Biochemist: The target is a bacterial rhodanese-like domain-containing protein: MNFVKNLTLSQVNSMIETLIQEMNLDQVYQAFQTPPENTVFLDIRRPEEWAEGVIPGAETIRLNNLNQVLEKLDKSKTYIVICRSGFRSEIACQEMAEAGFKNLFNFADGMLAWYEKGYPTAQVNT

The starting design is a 63-residue minibinder: QRRRDRRELRRIGRELIKRAAEASGGSEEEEFDAIDYMDDPFKDENVTLESLERKIREFFRRR

Predicted structure:
Amino acid sequence: MNFVKNLTLSQVNSMIETLIQEMNLDQVYQAFQTPPENTVFLDIRRPEEWAEGVIPGAETIRLNNLNQVLEKLDKSKTYIVICRSGFRSEIACQEMAEAGFKNLFNFADGMLAWYEKGYPTAQVNT
Amino acid sequence: QRRRDRRELRRIGRELIKRAAEASGGSEEEEFDAIDYMDDPFKDENVTLESLERKIREFFRRR
């Protein structure tokens, strides 16, 4: 039995949302302690927020610059995308998914939870 | 199901920003600024639709 599927814009958006998985604090901390292969922690907050500390080893690319650099990022890698609360990082994940990134995790609890727990942080500046 | 509700509120927040930016004639840069501003309600574990709507009105009223 052969089917021809016609996807609406709403159905395409729903499929993109299913490509984005969520990670809670415990899952992100576990990944930090034992990093999976080809995995990038990506902090998309503003630079003044990075000054309060980032997850050690995280790449930093603020959200409004992300589209400009998507072609330079390795789409085969896994990205754990980070903001303060999960709101901005979900937007970043949607943009990355639309650009063909397939291994995306939103840190839904965000740096608020990371800071509250007292987990390690690093400074971005030299 | 609080995690599901919160994810839905994130989606609604994005949509509210888009609608308000269109109504105000705001630039793409203003839309990104609004996105940063709208992060504030999500610091609260009990974020509500009312809190999102209040924050978006505050942002665009200053403009």
């Amino acid at each position: 039995m052969n089917f021809v599927k016609n996807l609406t814009l709403s159905q395409v958006n729903s499929m993109i949302e299913t490509l984005i998985q969520e990670m809670n604090l415990d899952q992100v901390y576990q990944a930090f302690q034992t990093p999976p292969e080809n995995t990038v922690f990506l902090d998309i907050r503003r630079p003044e927020e990075w000054a309060e500390g980032v997850i050690p080893g995280a790449e930093t690319i603020r959200l409004n610059n992300l589209n400009q650099v998507l072609e330079k990022l390795d789409k085969s890698k896994t990205y754990i995308v980070i903001c303060r609360s999960g709101f901005r990082s979900e937007i970043a994940c949607q943009e990355m998914a639309e650009a063909g990134f397939k291994n995306l995790f939103n840190f839904a609890d965000g740096m608020l939870a990371w800071y509250e727990k007292g987990y390690p942080t690093a400074q971005v500046n030299t | 199901q609080r995690r599901r509700d919160r994810r839905e509120l994130r989606r609604i927040g994005r949509e509210l920003i888009k609608r308000a930016a269109e109504a105000s004639g705001g630039s793409e840069e203003e839309e990104f600024d609004a996105i940063d501003y709208m992060d504030d309600p999500f610091k609260d574990e009990n974020v509500t639709l009312e809190s999102l709507e209040r924050k978006i009105r505050e942002f665009f009223r200053r403009r």

How does it sit?

Structural biologist: On the binder's first helix, R7 and R10 form salt bridges with target E22 and E90. On its second, D36, D39 and D40 pair with a basic patch of target R46, R84 and R88, while F32, I35, M38 and F42 cover target L63, F87 and I91 between them. Every structure and every effect on binding here is computed, a prediction model's judgment of the interface rather than a measurement.

Biochemist: What happens with R10M and R11H in the binder?

Structural biologist: That mutant ranks lower than the start, with no reliable pose. Both substitutions are in the first helix. R11 only grazes target E17, but R10 pairs with target E22 and E90, so losing its charge is the likelier cost.

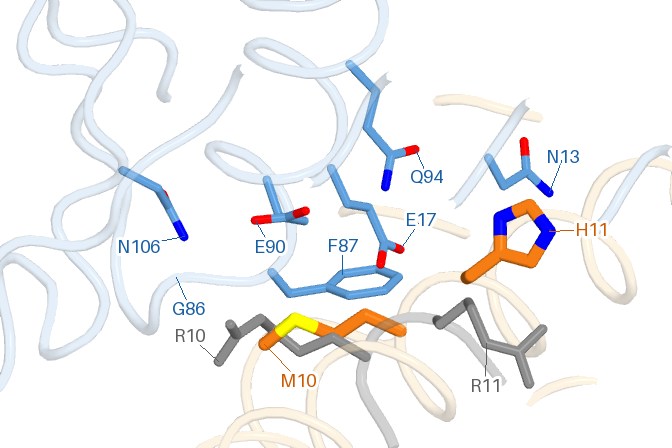
R10M and R11H near target E17, F87 and E90, with old side chains gray, new ones orange and target residues blue. Only one of the repeated predictions is pictured each time, with dashes for its possible hydrogen bonds; the description keeps to bonds found in a majority of the models.

Biochemist: And R3M with R10E?

Structural biologist: It ranks far lower, and the model cannot place it confidently. R3, in the opening loop, loses the charge that pairs with target D109. Glutamate at binder position 10 would face target E22 and E90, probably turning attraction into repulsion.

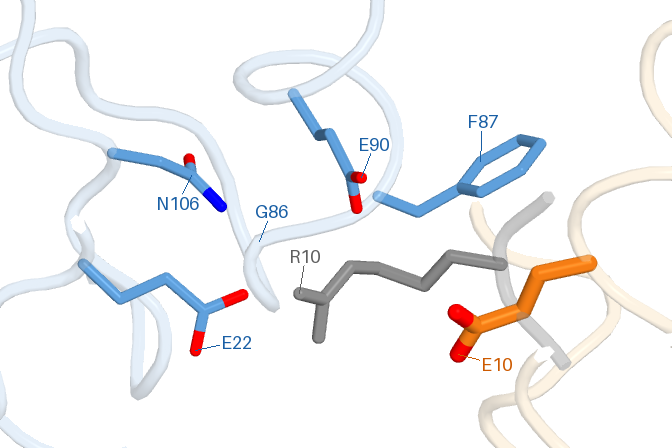
R10E beside target E22, F87 and E90.

Biochemist: What about R4P and R14W?

Structural biologist: This mutant outperforms the start in silico by a wide margin and becomes the running best. Neither side chain at loop position 4 holds a steady contact. In the first helix, W14 lies against target I91 as arginine did, and its broad ring plausibly suits that hydrophobic surface better, though the substitutions are not separated. Binder R11 also gains a salt bridge to target E90 and binder I35 reaches target L63, while binder R7 loses a hydrogen bond to the target E17 backbone.

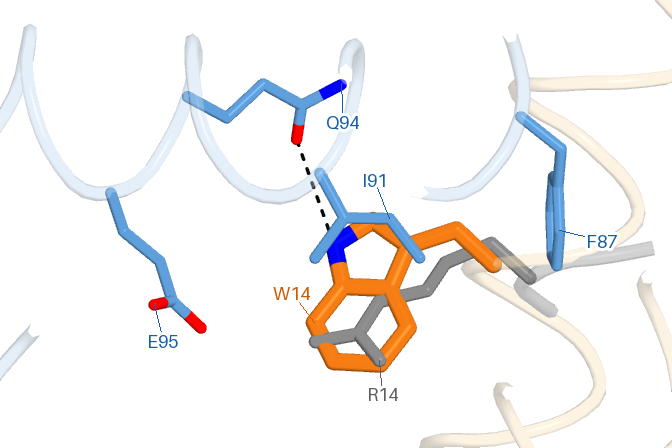
R14W with target F87, I91, Q94 and E95.

Biochemist: Building on that, F32R and D39Q?

Structural biologist: They rank far lower than the running best, leaving the pose uncertain. Arginine puts a charge where binder F32 rests on target L63 and N64. Binder D39 bridges target R84 and R88 and hydrogen-bonds to S85; glutamine could keep a hydrogen bond, but not the salt bridges.

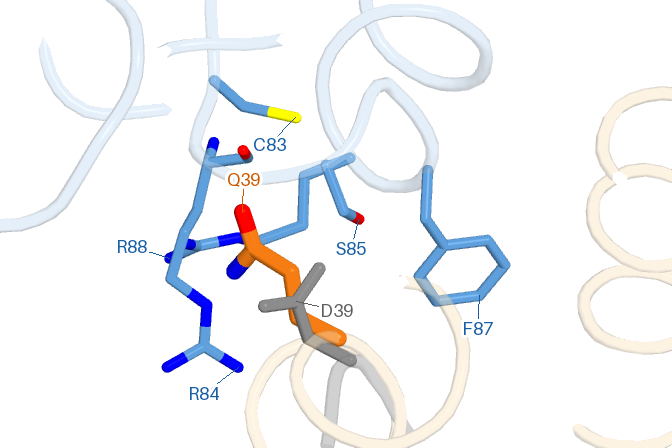
D39Q overlaid on the earlier design's pose, by target R84, S85 and R88.

Biochemist: How do I35Q and D39R fare?

Structural biologist: The mutant underperforms heavily in silico and has no dependable pose. Binder I35 nestles against target L63, R88 and I91, where a polar amide seems ill suited. Arginine at 39 would bring positive charge up to target R84 and R88.

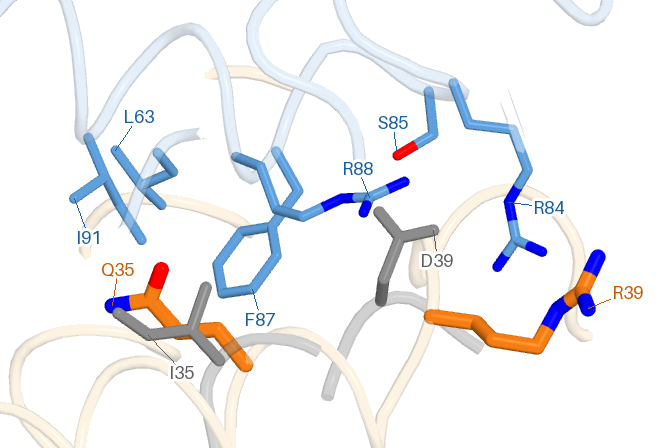
I35Q and D39R overlaid on the earlier design's pose, among target L63, R84, R88 and I91.

Biochemist: Suppose the substitutions are F32L and D40E.

Structural biologist: Then it ranks lower. The smaller L32 keeps target N64 but loses L63, and binder I35 also leaves L63, gaining target F87. Binder D40 by now only brushes target R84, and glutamate finds no stable partner. Poorer coverage of L63 may contribute.

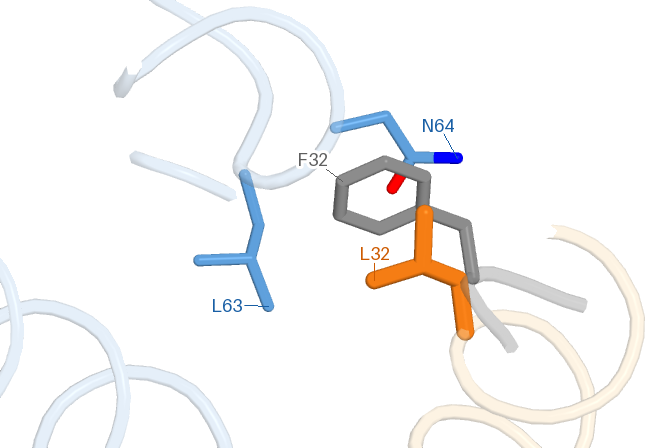
F32L next to target L63 and N64.

Biochemist: What do R7L and G13A do in the first helix?

Structural biologist: Together they underperform the running best in silico. Leucine still touches target E22, but forfeits arginine's salt bridge there and its hydrogen bond to the target I20 backbone. Binder R10 also loses its bridge to target E90. A13 gains packing on target F87, apparently too little to compensate.

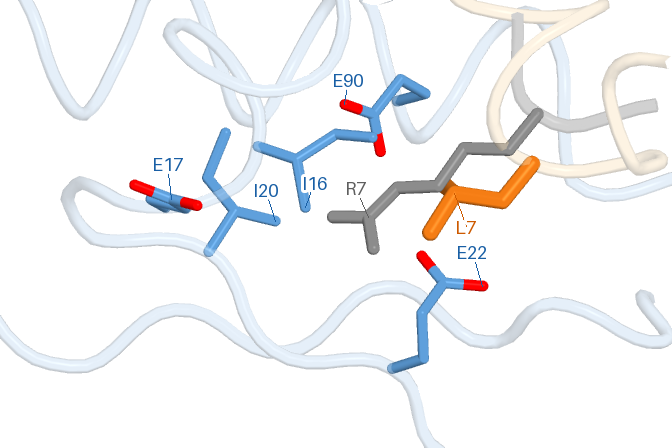
R7L near target I20, E22 and E90.

Biochemist: And R7N with D39F?

Structural biologist: That ranks far lower, without a trustworthy pose. Asparagine is short and neutral, so it cannot replace binder R7's salt bridge to target E22, and phenylalanine offers target R84 and R88 no countercharge. Either loss could be responsible.

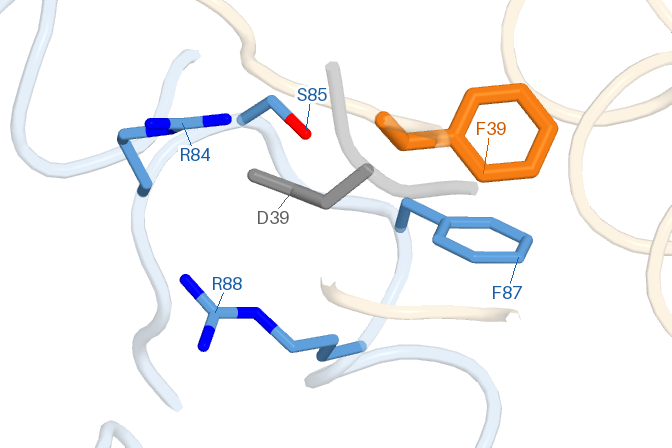
D39F overlaid on the earlier design's pose, near target R84, S85 and R88.

Biochemist: How about E8N with F32L?

Structural biologist: This pair also ranks far lower. Yet N8, in the first helix, keeps the glutamate's hydrogen bond to target N13, and L32 this time touches both target L63 and N64. The contacts don't explain the drop.

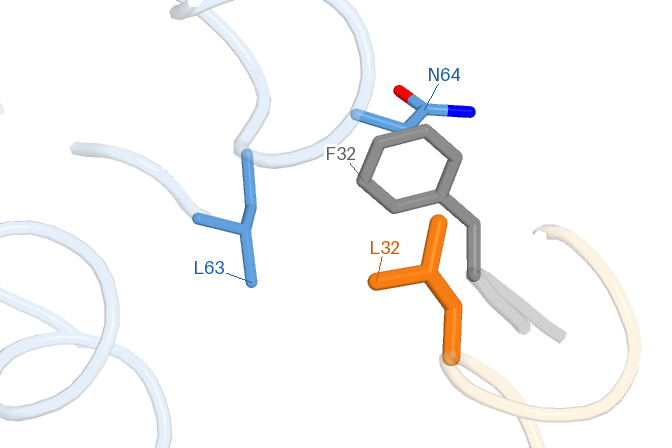
F32L against target L63 and N64.

Biochemist: What if E8N comes with R11E?

Structural biologist: It underperforms sharply in silico, and no convincing pose emerges. In the running best, binder R11 lies against target I16 and pairs with E90, which a glutamate would probably repel. E8N, already part of one poor mutant, may share the blame.

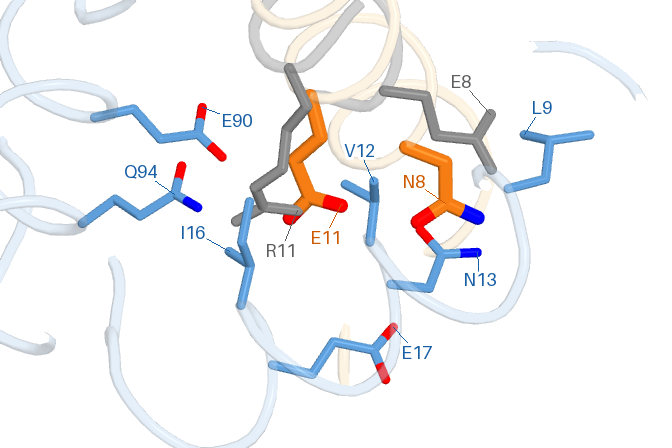
R11E and E8N near target N13, I16 and E90.

Biochemist: And R11E with D40Q?

Structural biologist: Again it ranks far lower, with the pose unresolved. Since binder D40 hardly reaches target R84, suspicion falls on the shared substitution, an acid at position 11 near target E90, though R11E never appears alone.

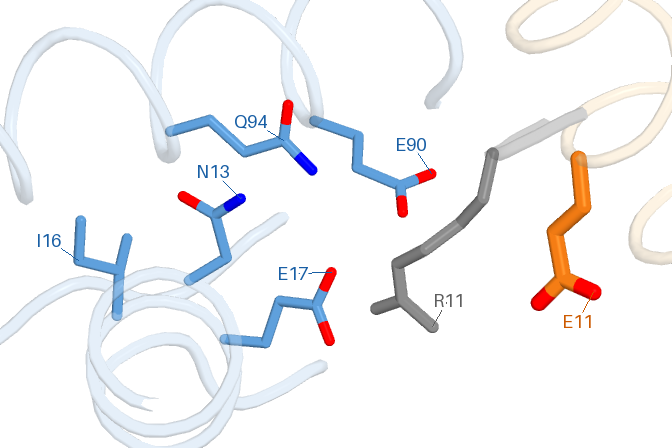
R11E near target I16, E17 and E90.

Biochemist: Where do F32Y and I35G land?

Structural biologist: They rank far below the running best. Y32 keeps target L63 and N64 and adds hydrogen bonds to target N67 and E95. Glycine, however, removes the side chain that meets target L63, R88 and I91, and tends to destabilize helices. Those costs plausibly outweigh anything tyrosine adds.

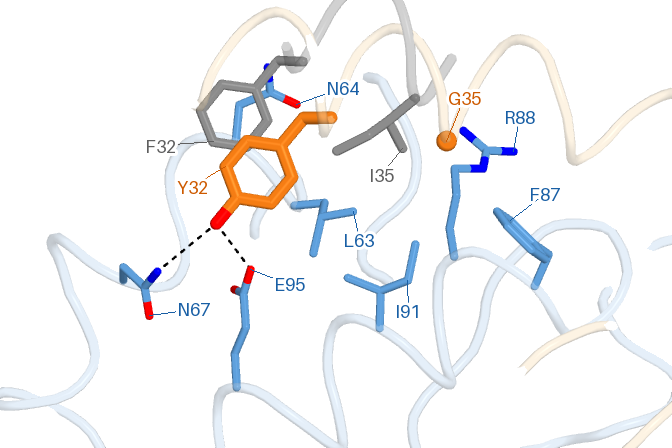
F32Y and I35G with target L63, N64, N67, R88, I91 and E95.

Biochemist: What comes of R10Q and D39F?

Structural biologist: The mutant ranks far lower and cannot be placed with confidence. It neutralizes a charge on each helix: binder R10, which pairs with target E22 and E90, and binder D39, which pairs with target R84 and R88. Both pairings probably help orient the binder.

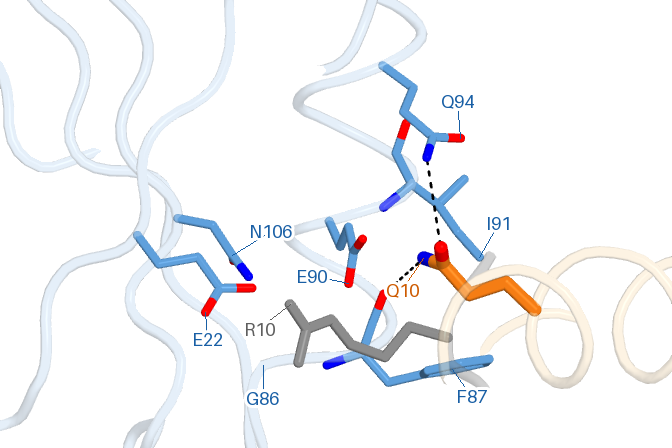
R10Q beside target E22, F87 and E90.

Biochemist: How about W14Y and M38I?

Structural biologist: That combination ranks lower. Y14 keeps target I91 and adds Q94, while I38, in the second helix, stays on target F87 as methionine did. Binder I35 trades target L63 for F87. A smaller ring or a branched side chain may fit less well, but the contacts give no clear reason.

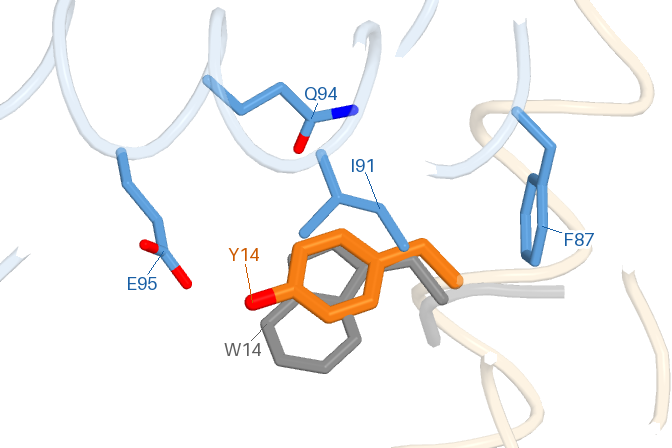
W14Y with target F87, I91, Q94 and E95.

Biochemist: And D5T with I12F?

Structural biologist: This one ranks higher and takes over as the running best. Loop position 5 has no lasting target contact before or after. In the first helix, I12 only skims target L9, whereas F12 settles against target L7 and V12, so added hydrophobic packing is a plausible, unisolated cause. Binder P4 now meets target L9, binder W14 reaches target Q94, and binder R7 regains the target E17 backbone. The gain comes despite binder R11 losing its bridge to target E90 and binder I35 leaving target L63.

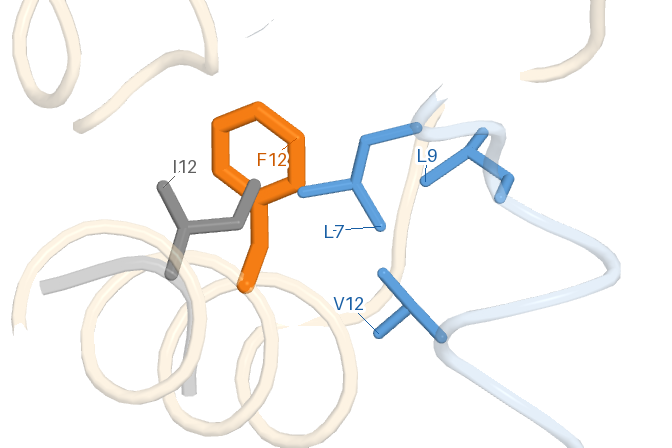
I12F with target L7, L9 and V12.

Biochemist: From there, what do D40Y and F42W give?

Structural biologist: A mutant that underperforms in silico. Y40 leans on target R84, which aspartate scarcely touches, and W42 keeps phenylalanine's contact with target F87 while adding S85. Binder R10 loses target G86. The extra bulk on the second helix may shift the fit, but the cause is unclear.

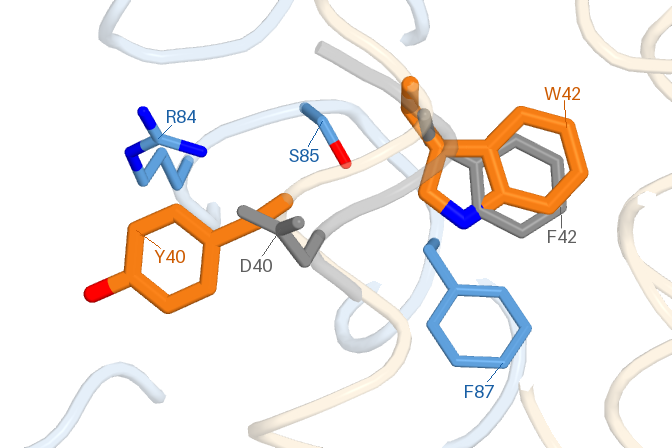
F42W and D40Y near target R84, S85 and F87.

Biochemist: What about R7L with M38I?

Structural biologist: It ranks far lower. Binder R7 now bridges target E22 and E90 and hydrogen-bonds to the backbone of target E17 and I20; leucine only grazes E22 and E90. I38 retains target F87, though binder I17 loses it. The missing arginine network seems the likeliest explanation.

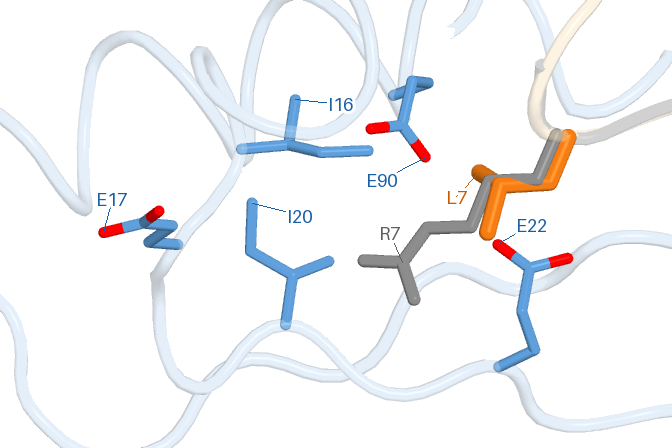
R7L near target E17, I20, E22 and E90.

Biochemist: And E15R with S27T?

Structural biologist: These underperform the running best greatly in silico. Loop position 27 stays without a steady contact. In the first helix, E15 lies against target L7 and M15, and arginine keeps only M15. Binder R19 and R7 also lose hydrogen bonds to the backbone of target K5 and E17, respectively. Another positive charge on this arginine-rich helix may disturb its seating.

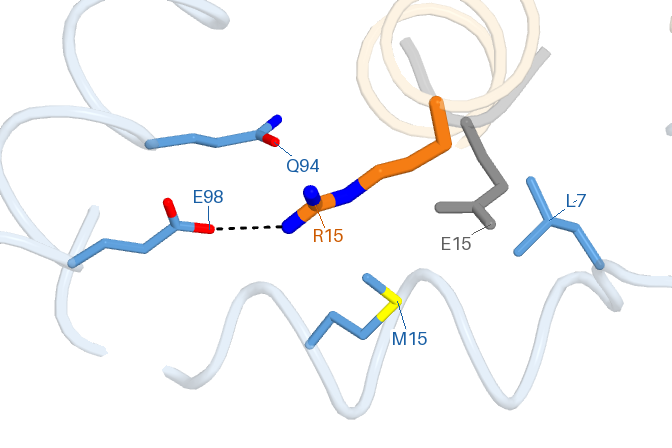
E15R with target L7, M15, Q94 and E98.

Biochemist: Which design is best overall?

Structural biologist: The one carrying R4P, D5T, I12F and R14W, which ranks far higher than the start and has a confidently predicted interface: QRRPTRRELRRFGWELIKRAAEASGGSEEEEFDAIDYMDDPFKDENVTLESLERKIREFFRRR

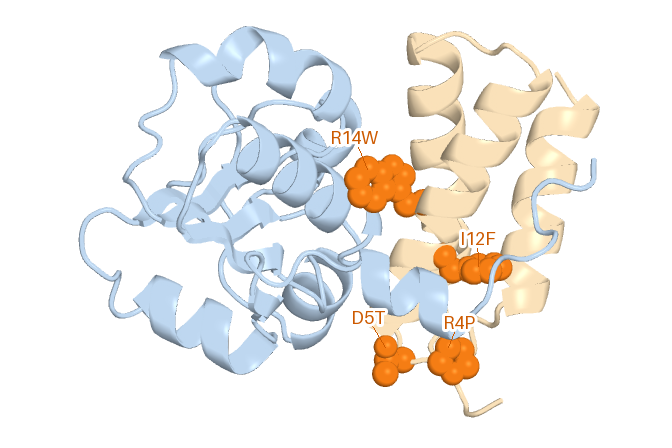
The final complex, target pale blue and binder pale orange, with side chains that differ from the start as orange spheres.

Biochemist: So what does this target want from a binder?

Structural biologist: The predictions favor matching its charged patches: arginines at binder positions 7 and 10 for target E22 and E90, and aspartate at 39 for target R84 and R88. Binder D36 also pairs with target R46 and R88, though no mutant tests it.

They favor large aromatics too, with tryptophan at binder position 14 on target I91 and Q94, and phenylalanine at 12 on target L7 and V12. Binder F32, I35, M38 and F42 supply hydrophobic cover around target L63, F87 and I91, while binder E15, L16 and R19 meet the target's N-terminal stretch.

They disfavor removing the charge at binder positions 7, 10 or 39, acids at 10 or 11, arginine at 15, and glycine or glutamine at 35. Extra contacts alone do not ensure a higher rank, and because substitutions come in pairs, each single-position preference remains an inference.